Researcher: Which surface of the major sperm protein from Rhabditida does this minibinder cover?

Target sequence: MADKKQYIATDPPEKIKFRPDPQEEQKSYLKITNKSEMKQAFKVKCTRNDLFRIKPATGILDYNQTLTIALIYRGGQEKLPSEERHHFGVYHIPAPEGCTCEGAWAEHYGPPQGEHKLRVVWE

Starting binder: SGERAALFERIVAQYEPEAKRAAAGVDLFELLDLGSGGEATRERLLALTRPENRPVVRRVFEAARAEGFSEDESARRLSGYFLHFFFLQ

Predicted complex (target, then binder):
Amino acid sequence: MADKKQYIATDPPEKIKFRPDPQEEQKSYLKITNKSEMKQAFKVKCTRNDLFRIKPATGILDYNQTLTIALIYRGGQEKLPSEERHHFGVYHIPAPEGCTCEGAWAEHYGPPQGEHKLRVVWE
Amino acid sequence: SGERAALFERIVAQYEPEAKRAAAGVDLFELLDLGSGGEATRERLLALTRPENRPVVRRVFEAARAEGFSEDESARRLSGYFLHFFFLQ
């Protein structure tokens, strides 16, 4: 099995559930916890900003800090957007002491230190 | 090395407005899949790039080759630059 160092833990770990109601606005909650002793600057992205909203989408997590993120399906669709695969992604990099989230990302090139992809499911 | 990274950065800077536009046209999740696979290539990066933005990608590869960068190194560095631009938005 591939061994990947985990810096951020997510709950739930793999799937974000929304009810199969295409019209109503819905919220699902994602908890992220920084398991690394370094602060982590995070950004949360989704496949379609016109379908989903994320609150908060960015920030810094201290060691052992847990933050709850609201993942919002905007609704207003005639049918479920299930013909496409949809994800939320949590991306993070170390944030040196005194560094803002924006400052850390401005200095970072290449892939994020960690990626946690969470598949949208309609149940 | 830091010198090679700085050199590549200067190459991209010559085309920065177009390179930023090219990055914005690439799907983030496909770009991350390319980077996480560790096998970024010129062909794969061009395939992810919208046709109207491919000329600047080719120019960066040409300029990098003139400075001694292999195609593999250039693909890795340019895809990283694209990710950087994306996450700054």

Modeller: It covers a patch of strands, with the neighbouring helix and loops. Binder helix 2 lies against target residues including K45, Y91 and K117, while binder helix 5 meets the target's K43, K45 and the stretch from W105 to P112. All structures and effects on binding here are computed, not measured.

Researcher: What does L28→H + F87→Y do to the binder?

Modeller: Predicted binding is weaker. In the parent, our best design so far, L28 touches target K45, while F87 sits among target K45, Y91, W105 and P112 and hydrogen-bonds through its backbone to K43. The mutant cannot be placed reliably, and neither mutation can be singled out.

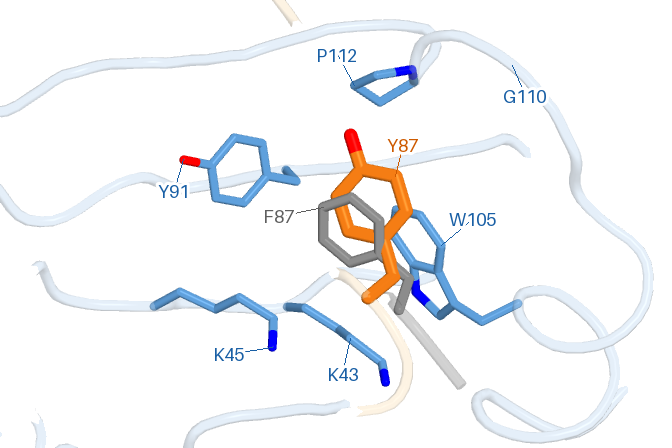
F87→Y near target K45, Y91, W105 and P112, with the old side chain gray, the new one orange and target residues blue. Here and below, any dashes link polar atoms that lie close in one sampled model; the text follows the consensus of the predictions, so the two can differ.

Researcher: And L32→M + H84→F?

Modeller: Computed binding goes down. The parent's L32 rests against target Y91 and P112. Its H84 touches target A106 and hydrogen-bonds to Y109 and the H108 backbone. Phenylalanine's side chain cannot form those bonds, which may contribute, but the mutant's position is uncertain.

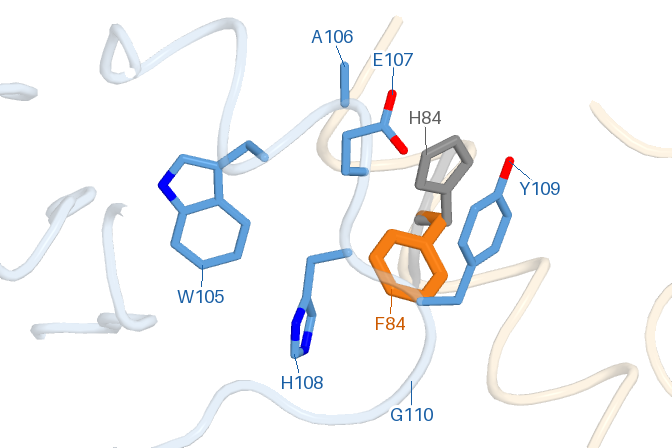
H84→F, overlaid on the parent's pose, near target A106, H108 and Y109.

Researcher: What about D33→F + L88→F?

Modeller: The modelled interaction gets weaker. D33 forms a salt bridge with target K117, and L88 touches target A106. Lost charge or added bulk could be responsible, but there is no dependable structure to decide from.

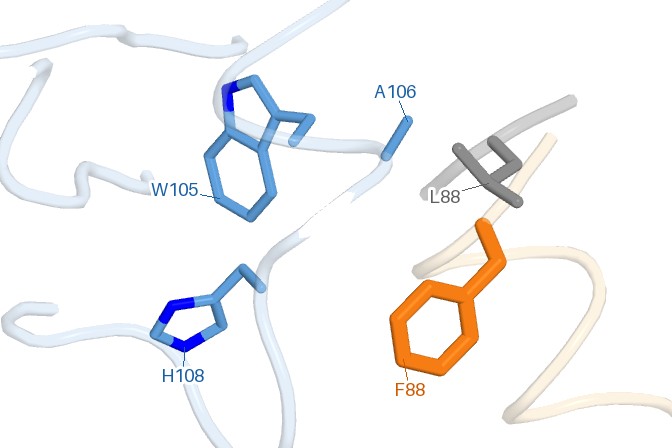
L88→F beside target W105, A106 and H108.

Researcher: How does F87→Y fare alone?

Modeller: Predicted binding is about the same, so the parent stays. Y87 keeps the backbone bond to target K43 and the W105 contact, trading K45, Y91 and P112 for contact with H108 and a hydrogen bond to the G110 backbone. The binder shifts: L28 moves from target K45 to Y91, and F29 from target C46 and T47 to G89 and E115. This suggests that the earlier loss involves L28→H, alone or in combination.

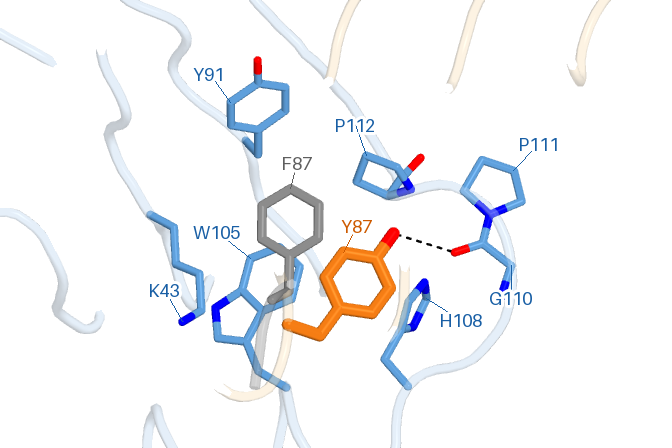
F87→Y with target K43, W105, H108 and G110.

Researcher: And F87→L?

Modeller: Computed binding falls, and the mutant has no trustworthy placement. Leucine is still hydrophobic, but probably fills the space by target Y91, W105 and P112 less well than an aromatic ring.

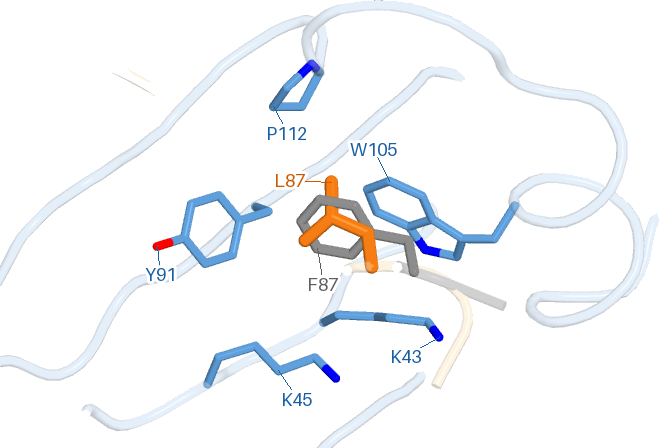
F87→L among target K45, Y91, W105 and P112.

Researcher: What happens with L32→R?

Modeller: It gives weaker predicted binding. A long, positive side chain may suit leucine's spot against target Y91 and P112 poorly, although its new contacts are unresolved.

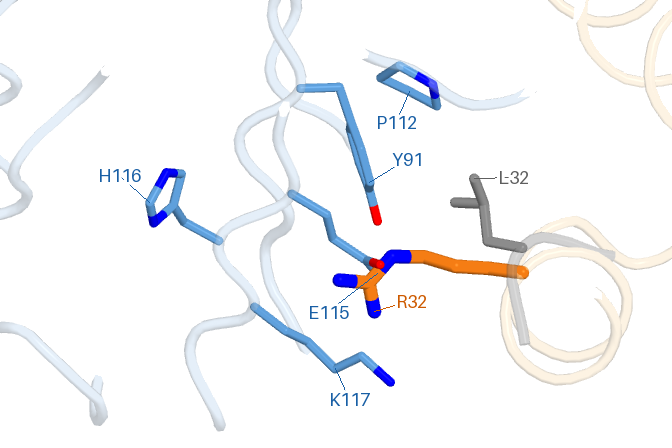
L32→R, overlaid on the parent's pose, near target Y91, P112, E115 and K117.

Researcher: How about D33→W + G80→N?

Modeller: The modelled interaction is essentially unchanged, and the parent is kept. W33 gives up the salt bridge to target K117 and finds no lasting partner. N80 touches target G110 in place of glycine's backbone hydrogen bond, and binder Y81 leaves target Y109. Those interactions seem dispensable, unless the mutations offset each other.

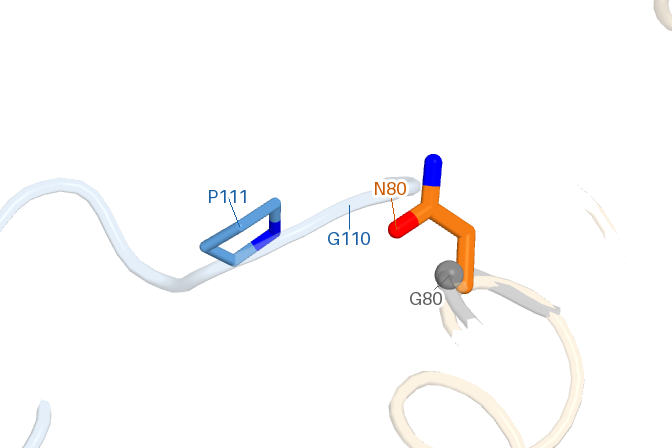
G80→N beside target G110 and P111.

Researcher: What does F87→E do?

Modeller: Computed binding goes down, with no reliable arrangement of the complex. Setting a carboxylate against target Y91, W105 and P112 would plausibly strip it of water while sacrificing the ring's packing.

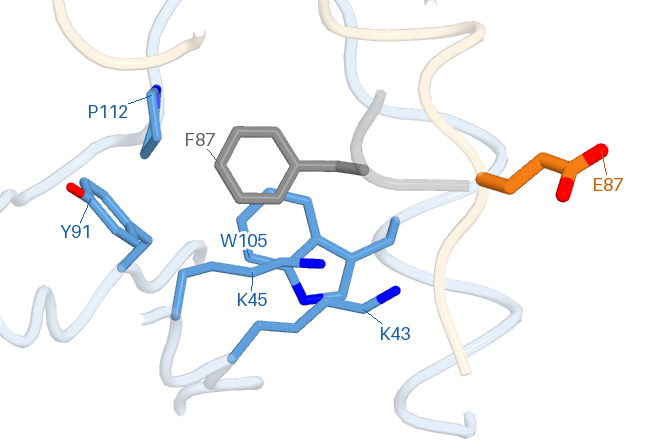
F87→E, overlaid on the parent's pose, among target K43, K45, Y91 and W105.

Researcher: And H84→A + F87→L?

Modeller: Predicted binding is weaker. Alanine cannot make histidine's hydrogen bonds to target H108 and Y109. However, the new geometry is uncertain and F87→L is unfavorable alone, so alanine's share is unknown.

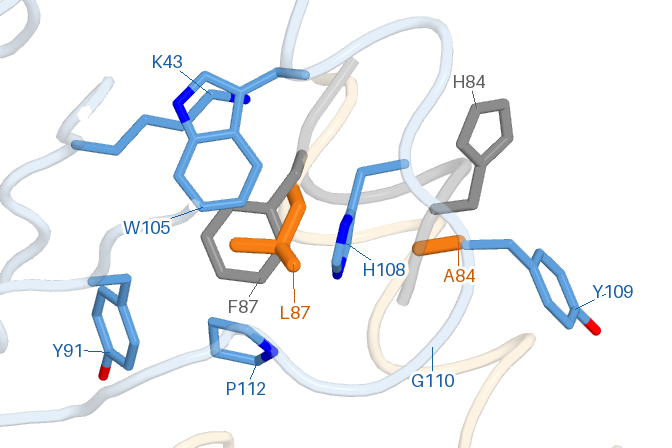
H84→A + F87→L near target Y91, W105, H108 and Y109.

Researcher: What about F87→V + L88→I?

Modeller: The modelled interaction weakens, leaving the binder's placement in doubt. Valine may be too short for F87's site by target W105. Both new residues also branch close to the backbone, which helices tend to disfavor.

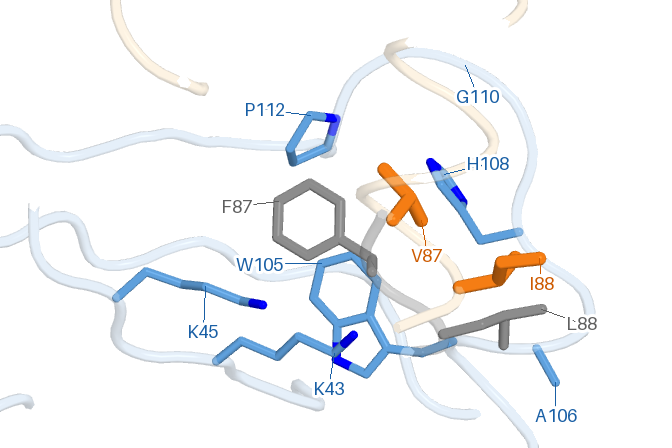
F87→V + L88→I near target K45, W105, A106 and P112.

Researcher: And L88→N?

Modeller: Predicted binding is much stronger, and this mutant becomes the parent. Leucine simply leans on target A106, whereas asparagine hydrogen-bonds to the backbone of W105 and A106 and lies against W105. Its amide apparently satisfies backbone groups on the target helix that a hydrocarbon cannot.

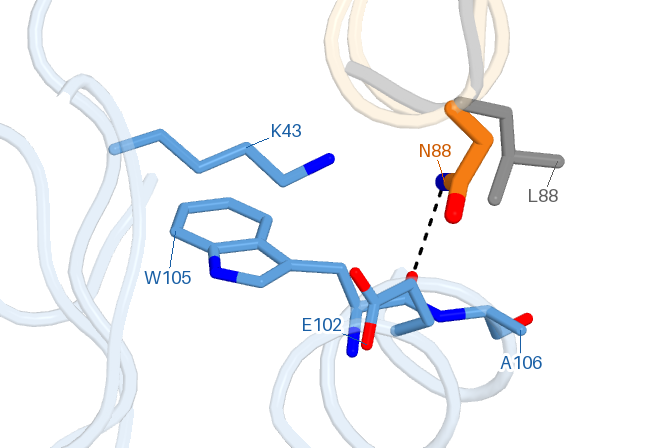
L88→N beside target E102, W105 and A106.

Researcher: On that parent, what does E9→K + L32→T do?

Modeller: Computed binding goes up, and both mutations carry forward. T32 exchanges leucine's contacts with target Y91 and P112 for a hydrogen bond to E115. Binder L28 also gains target Y91, and F29 gains target K117. Position 9 only grazes target Y109 before and after, so threonine is the likelier cause, though it is not isolated.

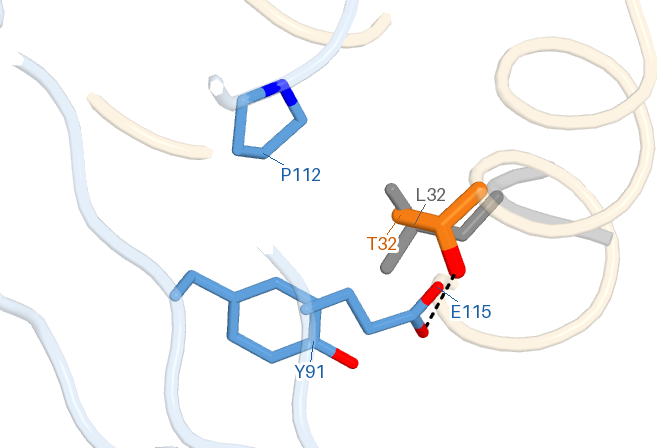
L32→T with target Y91, P112 and E115.

Researcher: How does N88→M fare?

Modeller: The modelled interaction gets weaker, so N88 stays. Methionine touches target W105 and A106, and binder F87 adds contact with target K43, but asparagine's hydrogen bonds disappear. As with leucine, nonpolar contact seems a poor substitute for them.

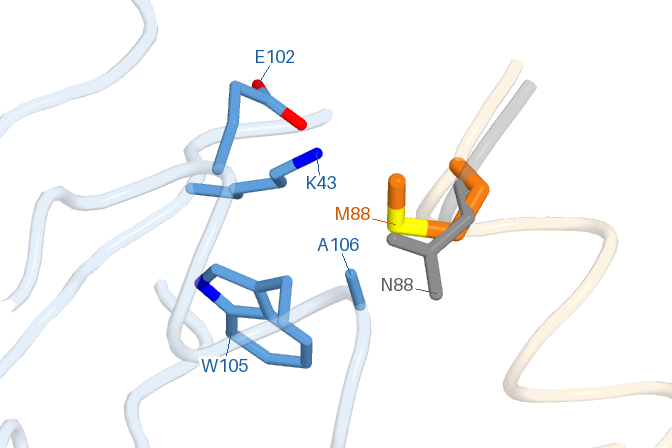
N88→M near target K43, W105 and A106.

Researcher: What about G35→A + S36→M?

Modeller: Predicted binding is stronger, making this the new parent. S36 has no consistent partner, whereas M36 reaches across target P112, G114 and E115. Position 35 merely brushes target P111 either way. Binder F87 gains packing against target K43, while G80 and L83 lose their hold on target G110. Methionine's reach may explain the gain, but alanine could also steady the helix.

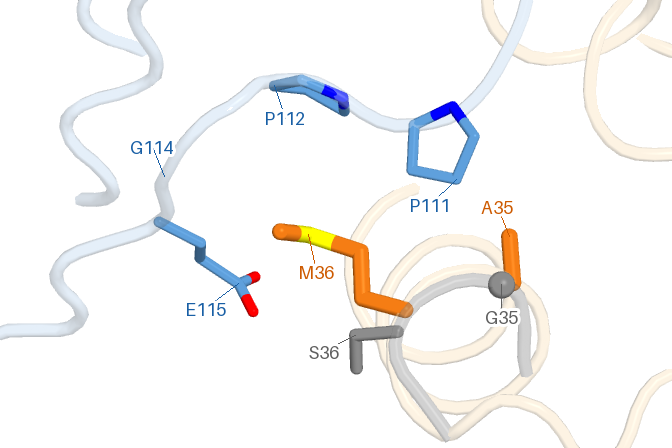
G35→A + S36→M beside target P111, P112, G114 and E115.

Researcher: And F86→L?

Modeller: Computed binding rises, and L86 joins the parent. Leucine only skims target K45, where phenylalanine rests against it. Meanwhile binder F29 gains target K45 and Y91, and T32 hydrogen-bonds to Y91, although F87 loses its packing against target K43. The smaller residue may let helix 2 settle better, since its own contacts do not explain the result.

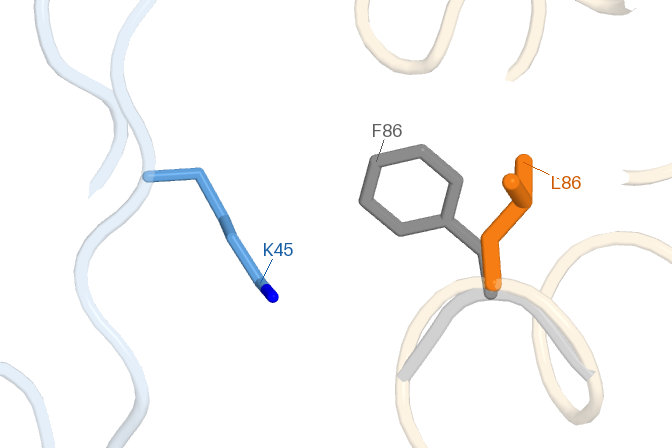
F86→L beside target K45.

Researcher: What does L28→K + F87→Y do?

Modeller: Predicted binding is far weaker, and neither mutation is kept. K28 still touches target K45 but brings like charges together. Y87 retains the bond to target K43 and contact with Y91 and W105, losing K45 and P112. Binder T32 trades its hydrogen bonds to target Y91 and E115 for contact with P112, and M36 leaves E115. Repulsion is a plausible cause, since F87→Y alone is neutral, though on an earlier parent.

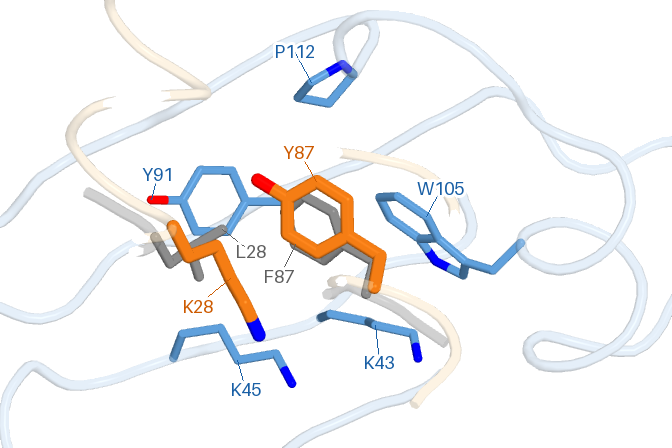
L28→K + F87→Y near target K43, K45, Y91 and W105.

Researcher: Which design is best overall?

Modeller: The one carrying E9→K + L32→T + G35→A + S36→M + F86→L + L88→N. Its predicted binding is far stronger than the starting binder's, and its interface is modelled with confidence.

Its sequence: SGERAALFKRIVAQYEPEAKRAAAGVDLFELTDLAMGGEATRERLLALTRPENRPVVRRVFEAARAEGFSEDESARRLSGYFLHFLFNQ

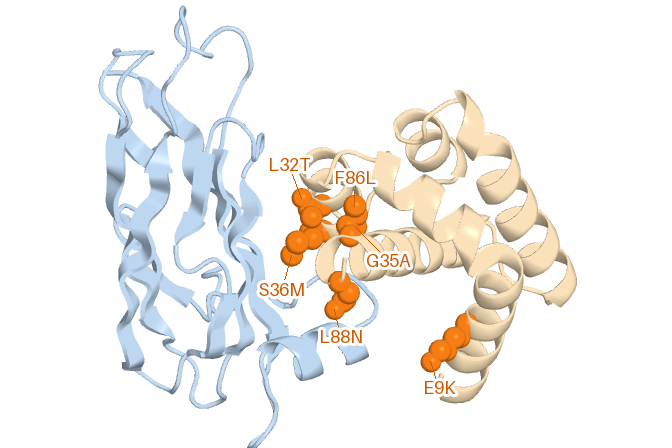
The whole final complex, with the target pale blue, the binder pale orange and side chains that differ from the start as orange spheres.

Researcher: So what does this target want from a binder?

Modeller: On binder helix 5, the predictions most clearly favor asparagine at 88, bonding to the backbone of target W105 and A106. They also favor an aromatic ring at 87 beside target W105, and leucine over phenylalanine at 86. H84 supplies a hydrogen bond to the target's H108 backbone, though it is never changed alone.

On helix 2, the favored design has hydrophobic L28 and F29 against the target's strands, a small polar residue at 32 bonding to target Y91 and E115, and a long nonpolar one at 36 reaching target P112. Support for 28, 32 and 36 comes mostly from paired mutations, and for F29 from contacts alone.

The predictions argue against aliphatic or acidic residues at 87, leucine or methionine at 88, arginine at 32, and probably a positive charge at 28, next to target K45.